# Designing a minibinder against a Mesorhizobium carrier domain

The target was a carrier domain-containing protein from an unclassified Mesorhizobium, and the sequence used may represent just one domain of it.

Target sequence: MDTLDLLRSALLEECGVEPNTVASSTHLLNDLDIDSLDLLRASYRIERTCGVKLPVQQWIALEYGDAAVEKSPFLVEEVCRYIEGVMNEPPGEKKFGVLGKD

The starting binder, 76 residues long: PPPRRRRLRNYESPEEYRRDSLERAKRFVPEVADDPDALEDLYAIFDEAVRAAPGDPDLPEFRRRLARLIERARAQ

The two are predicted to dock like this:
Amino acid sequence: MDTLDLLRSALLEECGVEPNTVASSTHLLNDLDIDSLDLLRASYRIERTCGVKLPVQQWIALEYGDAAVEKSPFLVEEVCRYIEGVMNEPPGEKKFGVLGKD
Amino acid sequence: PPPRRRRLRNYESPEEYRRDSLERAKRFVPEVADDPDALEDLYAIFDEAVRAAPGDPDLPEFRRRLARLIERARAQ
Repeated sequence: MDTLDLLRSALLEECGVEPNTVASSTHLLNDLDIDSLDLLRASYRIERTCGVKLPVQQWIALEYGDAAVEKSPFLVEEVCRYIEGVMNEPPGEKKFGVLGKD
Repeated sequence: PPPRRRRLRNYESPEEYRRDSLERAKRFVPEVADDPDALEDLYAIFDEAVRAAPGDPDLPEFRRRLARLIERARAQ
């Protein structure tokens, strides 16, 4: 299953979004009539499915903060790029300090 | 499975939206009750909601419940 289809499935199941309305150029918050709670629910389904935790709180802070006029973290292509980037990282590089949480 | 939220344009007032949001969030809590990171994400959403609607007494109450749930989940 490719990453776009994974995202579409989470949005359908948690938010009721029709998969055909979700394309690479789609903005998750502006284009889909969903709120932060909907997005959080979808993000936790994605985490359960592929093991990638989405930093939605950080993305919200960027989107609604004082700065950022660059690419929105809520563009579907950016979300997919993030997920694929995490899935392709060597496991040891990204989680120093996590050993004490188990 | 929980039903979808009503479309944003179909809410008659900000108060109705907040009540529905609380109800949706309460249904989500059992799904993530043993996941303190997920509960903290939910807490952050309602922390912002409290600031945006300071006269709504139900939002701080739910935020306090989330804080207790986070403590319990992290103690496991």

The site on the target ran from an acidic loop, containing Asp31, Asp33 and Asp35, into a helix where Leu37, Leu40 and Tyr44 lay among the charged Asp38 and Arg41. The target's Lys53, Gln57 and Tyr64 also belonged to this surface. The binder had an N-terminal loop followed by four helices.

All structures, and every verdict on whether binding rose, fell or held, came from computation rather than experiment. Each trial edited the running best, and its edits were carried forward only if it came out ahead.

## The target's acidic loop and the Gln57 edge

Trial 1 made Y17V in the binder's second helix. By the model's reckoning, this variant was a weaker binder than the starting design. Tyr17 had rested against target Asp35 and hydrogen-bonded to it. Valine, which is short and has no hydroxyl, made no lasting contact, and the binder shifted on the target. Either the lost reach or the lost hydrogen bond could have been responsible.

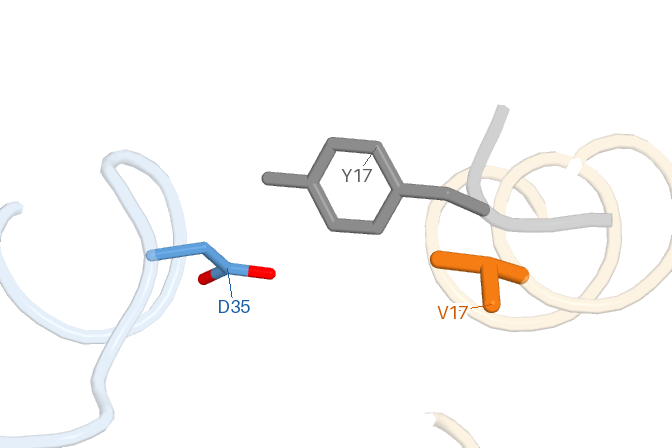
Y17V beside target Asp35, with the old side chain in gray, the new one in orange and the target in blue. In every panel, a dashed line is a polar contact in that particular model; the description keeps to bonds found in a majority of the models.

Trial 2 combined R4P+R65F, in the N-terminal loop and the fourth helix. The change increased the binder's predicted affinity, and the variant became the running best. Neither position touched the target steadily before or after, although binder Asp41 gained a backbone hydrogen bond to target Gln57. Proline may have stiffened the loop, or phenylalanine may have improved the binder's own packing, but the contacts did little to explain the gain and neither edit was tested alone.

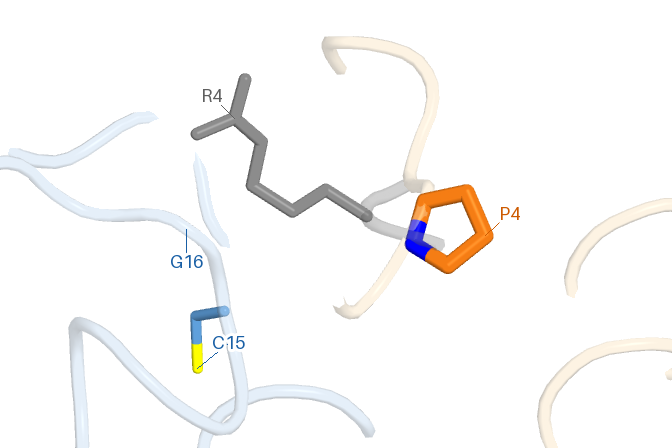
R4P, shown with target Cys15 and Gly16.

In trial 3, with R7K in the first helix, binding was predicted to persist about unchanged, so the edit was not kept. Arg7 had lain against target Asp33, which lysine only grazed, and binder Asp41 lost its contacts with target Gln57. Keeping a positive charge near the acidic loop may have been enough, and the Gln57 contacts apparently counted for little.

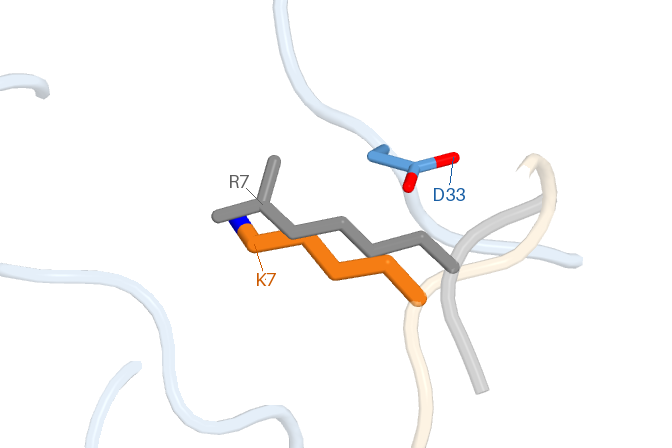
R7K near target Asp33.

Trial 4 put D41N in the third helix. The model rated it about as good a binder as the running best, which stayed in place. Asparagine still touched target Leu40 but gave up the salt bridge to Lys53 and the contacts with Gln57. The N-terminal contacts also rearranged, with binder Arg6 gaining a salt bridge to target Asp35. The Lys53 pairing was therefore either dispensable or compensated for elsewhere.

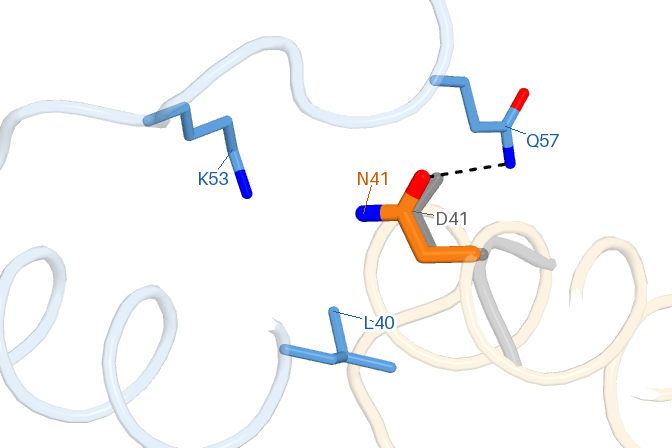
D41N with target Leu40, Lys53 and Gln57.

In trial 5, the Y17K change decreased the binder's computed affinity. A lysine might seem a natural partner for target Asp35, but it formed no steady contact to replace the tyrosine's hydrogen bond. Binder Leu8 also came away from target Ile34 and Asp35, and a new salt bridge from binder Arg9 to target Asp38 did not rescue the design. Complementary charge was apparently no substitute for a well-placed donor on a rigid ring.

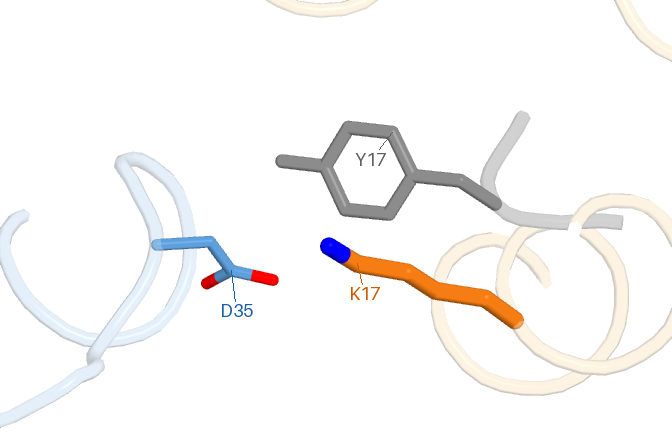
Y17K and target Asp35.

## The target's Leu40 face and the binder's N-terminal segment

Trial 6 paired A25L+F28A in the second helix, and predicted binding deteriorated sharply. Binder Ala25 had sat against target Leu37, while Phe28 had spread across target Leu40, Arg41 and Tyr44. The variant could not be placed on the target with any confidence, so there were no new contacts to read. Removing the ring may have emptied a hydrophobic patch, and the larger leucine may have crowded a close fit, but the two effects could not be separated.

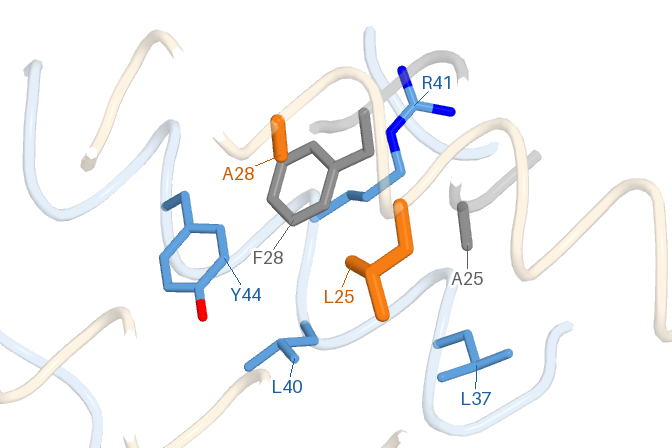
A25L+F28A with target Leu37, Leu40, Arg41 and Tyr44.

Trial 7, Y17N+D37S, gave a weaker binder than the running best by the model's reckoning. In the third helix, Ser37 made a hydrogen bond to target Lys53, which the aspartate had hardly reached. Asn17, however, lost the bond to target Asp35. The binder also moved, and its Arg5 and Leu8 let go of target Asp33. The new hydrogen bond seemingly could not offset these losses along the acidic loop.

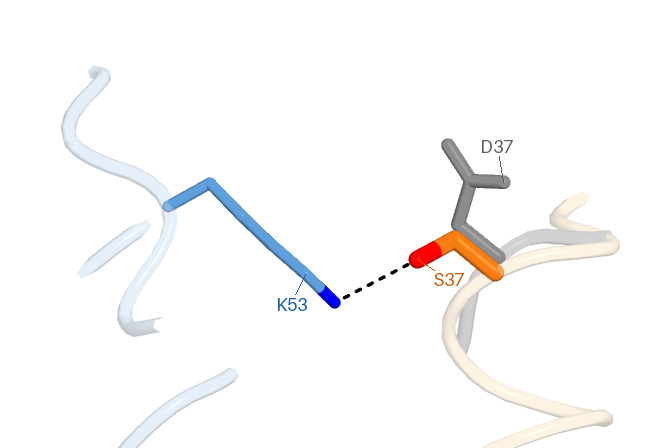
D37S beside target Lys53.

In trial 8, R5W+F28D greatly decreased the modelled affinity. Binder Arg5 had formed a salt bridge with target Asp38 and a hydrogen bond to the backbone of Asp33, whereas tryptophan found no stable partner. Binder Asp28 still touched target Arg41 but no longer covered Leu40 or Tyr44, and the binding pose changed. A carboxylate is a poor match for such nonpolar side chains, although either edit could have contributed to the drop.

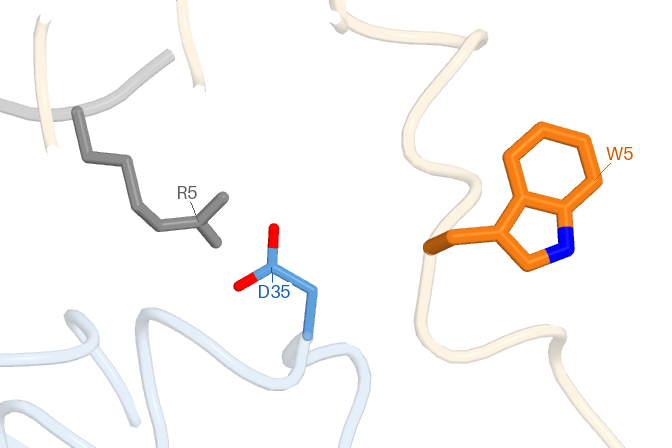
R5W near target Asp35, with the old binder superimposed on the new pose.

For R5H+L8Y in trial 9, binding was expected to deteriorate. In the first helix, Leu8 had nestled along target Asp33, Ile34 and Asp35, with a backbone hydrogen bond to Asp33. Neither Tyr8 nor His5 engaged the target steadily. Binder Arg7 picked up a salt bridge to target Asp38, but this probably replaced too little of the grip on the loop.

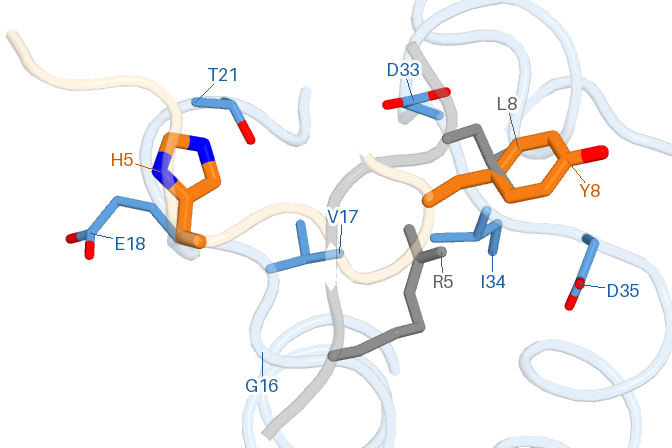
R5H+L8Y with target residues including Glu18, Asp33, Ile34 and Asp35, the old binder overlaid on the new pose.

## The binder's third helix and its neighbours

Trial 10 made F46M in the third helix, and the model judged it a weaker binder than the running best. Neither side chain had a lasting contact with the target. Binder Asp41 lost its contacts with target Gln57, but the same loss had been harmless in trial 3, so the interface offered no clear explanation. Phe46 may instead have supported the binder's own fold.

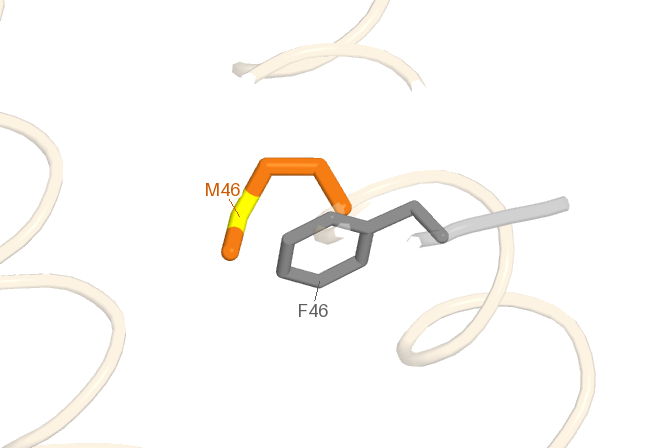
F46M, with no target residue near enough to be drawn.

In trial 11, the L8H+D41Y change lowered predicted affinity. Binder Tyr41 reached across target Ser36, Leu40, Val56, Gln57 and Ile60 and hydrogen-bonded to the Ser36 backbone, though the salt bridge to Lys53 was gone. Meanwhile, His8 lost hold of the acidic loop, the pose shifted, and binder Ile45 came off target Leu40. A broader footprint for one residue had come with losses for others.

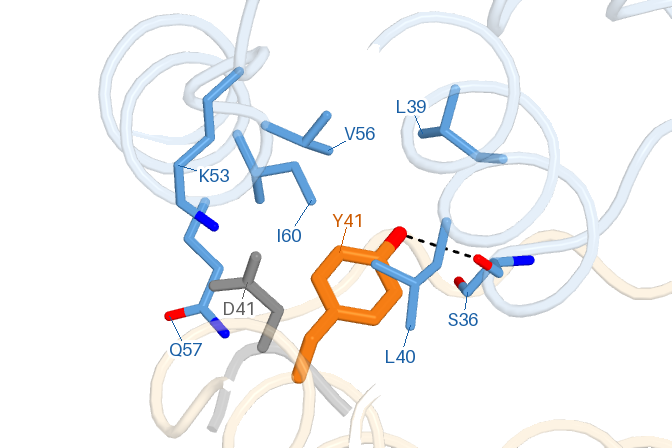
D41Y among target Ser36, Leu39, Leu40, Lys53, Val56, Gln57 and Ile60.

Trial 12 introduced R24F+A38L, in the second and third helices, and computed binding deteriorated. Binder Leu38 settled against target Leu40 and Tyr44, and Phe24 against target Leu37 and Arg41. But phenylalanine could not reproduce Arg24's salt bridges to target Asp35 and Asp38. Binder Arg6 took up those carboxylates, while Leu8 lost contacts with the loop. The added hydrophobic contact was plausibly worth less than the charge pairing from position 24.

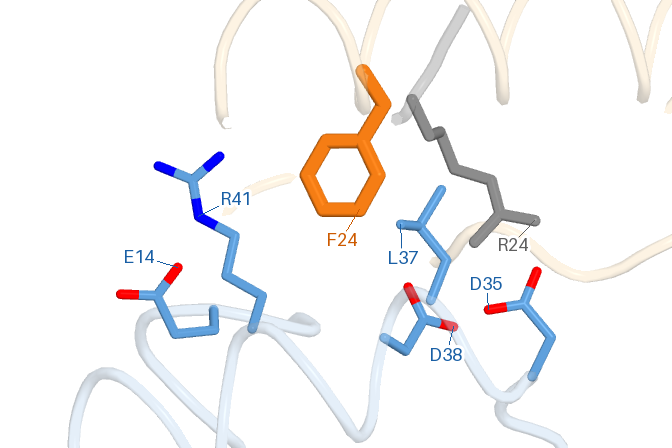
R24F with target Glu14, Asp35, Leu37, Asp38 and Arg41.

## Around the target's Ile34 and Asp35

Trial 13 tested Y17N alone. By the model's reckoning, it was a much weaker binder than the running best. The hydrogen bond to target Asp35 disappeared, and binder Leu8 loosened on the loop. Asparagine can donate hydrogen bonds, but it was probably too short to do so from here. Since Y17N+D37S had fared less badly on the same background, D37S may have cushioned the loss in trial 7.

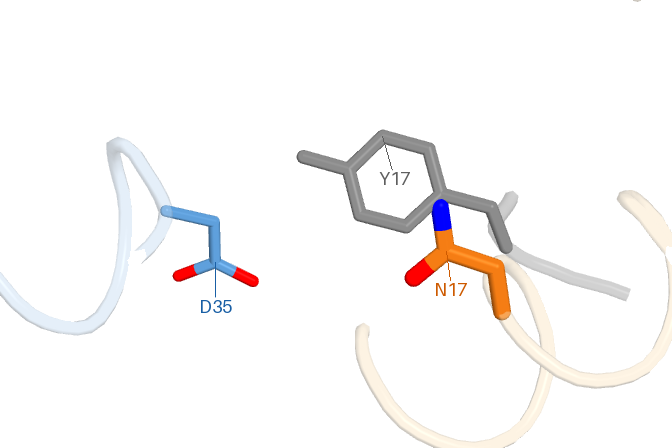
Y17N and target Asp35.

In trial 14, L8Y by itself decreased the binder's predicted affinity. Tyrosine kept contact with target Asp35 but not with Asp33 or Ile34, and binder Arg5 lost its hydrogen bond to the Asp33 backbone. The larger, flat ring presumably fitted the loop less well than leucine, which could also account for some of the loss in trial 9.

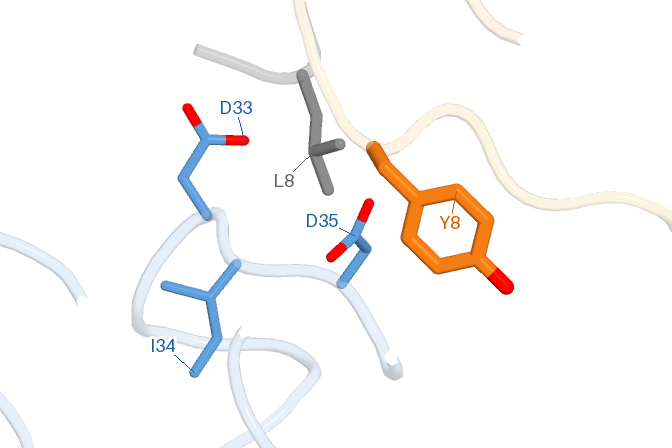
L8Y alongside target Asp33, Ile34 and Asp35.

For R5S in trial 15, binding was predicted to improve, and the edit joined R4P+R65F in the running best. Serine gave up the salt bridge to target Asp38, touched Asp35, and hydrogen-bonded to the backbone of Ile34 instead of Asp33. The surrounding segment rearranged: binder Pro2 and Pro3 met target Tyr64, binder Arg6 met target Asp31, and binder Leu8 left target Asp33 and Ile34.

A small polar residue may have let the segment settle in a way that the bulkier tryptophan and histidine had not, though those had only been tried alongside other edits. Leu8's contacts seemed to matter mainly in the earlier arrangement.

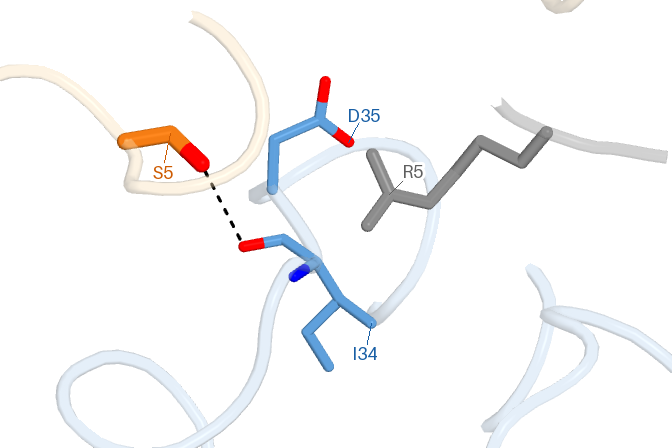
R5S with target Ile34 and Asp35, the old binder superimposed on the new pose.

## Along the binder's second helix

Trial 16 made R24K, which the model rated a weaker binder than the running best. Lysine kept the contact with target Leu37 and the salt bridge to Asp38, but it lost Asp35 and sat close to the target's positive Arg41. Binder Ser5 also lost its hold on the loop. Arginine's broad guanidinium group could apparently span the neighbouring carboxylates in a way that lysine's amine could not.

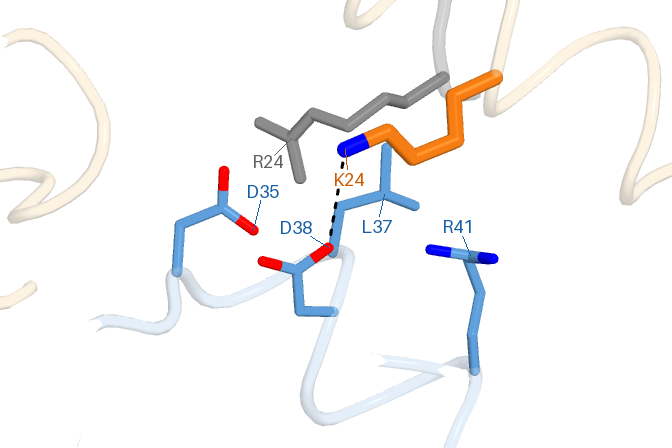
R24K among target Asp35, Leu37, Asp38 and Arg41.

In trial 17, the Y17F change sharply decreased computed affinity. The ring still lay against target Asp35, but without the hydroxyl there was no hydrogen bond, and binder Ser5 lost its bond to the target's Ile34 backbone. Because only the hydroxyl had been removed, this was the clearest sign that position 17 depended on its hydrogen bond, which valine, lysine and asparagine had also failed to make.

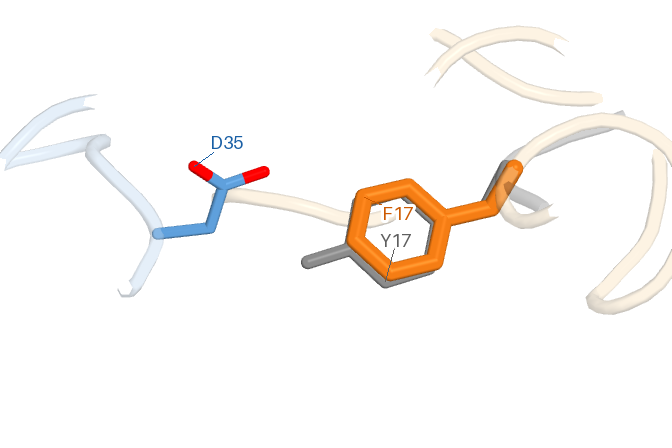
Y17F beside target Asp35.

For V32I in trial 18, modelled binding improved, and the edit was kept. Both valine and isoleucine touched target Tyr44, but now binder Ala38 reached that ring too, and binder Glu31 no longer sat near the like charge of target Glu14. The extra carbon probably made for a snugger fit around Tyr44, perhaps helped by the reduced repulsion.

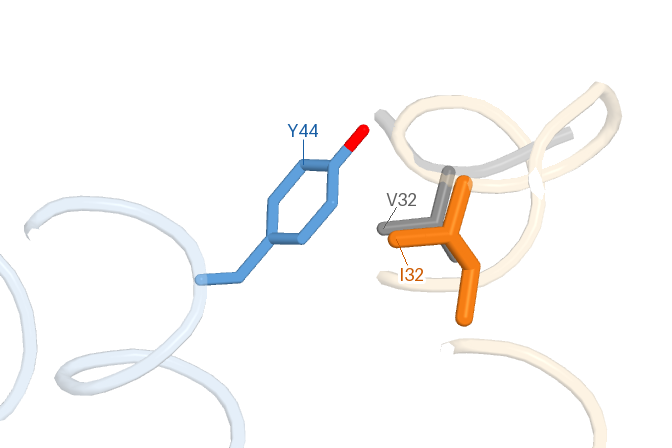
V32I next to target Tyr44.

## The interface as a whole

The best design overall carried R4P+R5S+V32I+R65F and was predicted to bind far better than the starting design, with a confidently modelled interface.

Final sequence: PPPPSRRLRNYESPEEYRRDSLERAKRFVPEIADDPDALEDLYAIFDEAVRAAPGDPDLPEFRRFLARLIERARAQ

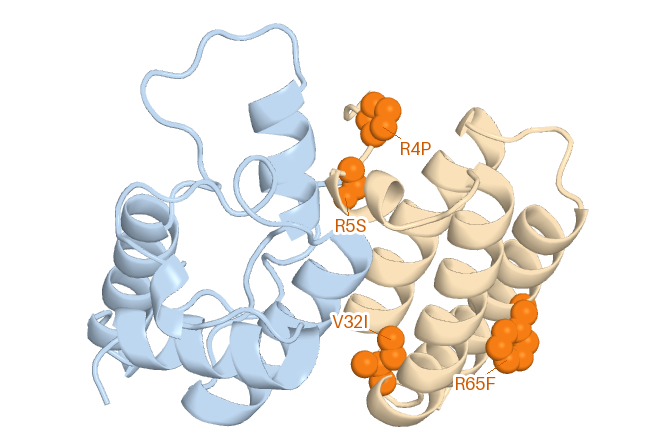
The final complex, with the target in pale blue, the binder in pale orange and the side chains that differ from the start as orange spheres.

At the acidic part of the site, the predictions favored precisely placed polar groups: a tyrosine at binder position 17 to hydrogen-bond to target Asp35, and an arginine at 24 to bridge target Asp35 and Asp38. They also favored a small serine at position 5, against the loop's backbone. In that arrangement, binder Arg6 and Arg9 paired with target Asp33, binder Arg7 paired with target Asp38, and binder Pro2 and Pro3 rested on target Tyr64.

Over the target's Leu37, Leu40 and Tyr44, the favored design supplied nonpolar cover from binder Phe28, Ile32, Leu42 and Ile45. Of these, only Ile32 was supported by a single edit. Phe28 was replaced only in paired edits, both of which fared very poorly, and the other two were never varied. Binder position 7 tolerated lysine, and position 41 tolerated asparagine.

The predictions argued against removing Tyr17's hydroxyl or shortening its reach, swapping Arg24 even for lysine, and putting tyrosine at position 8. They also advised caution with Phe28, and with Phe46 even though it made no steady contact with the target. Extra nonpolar contact was favored when it was modest and left the polar network around target Asp35 intact.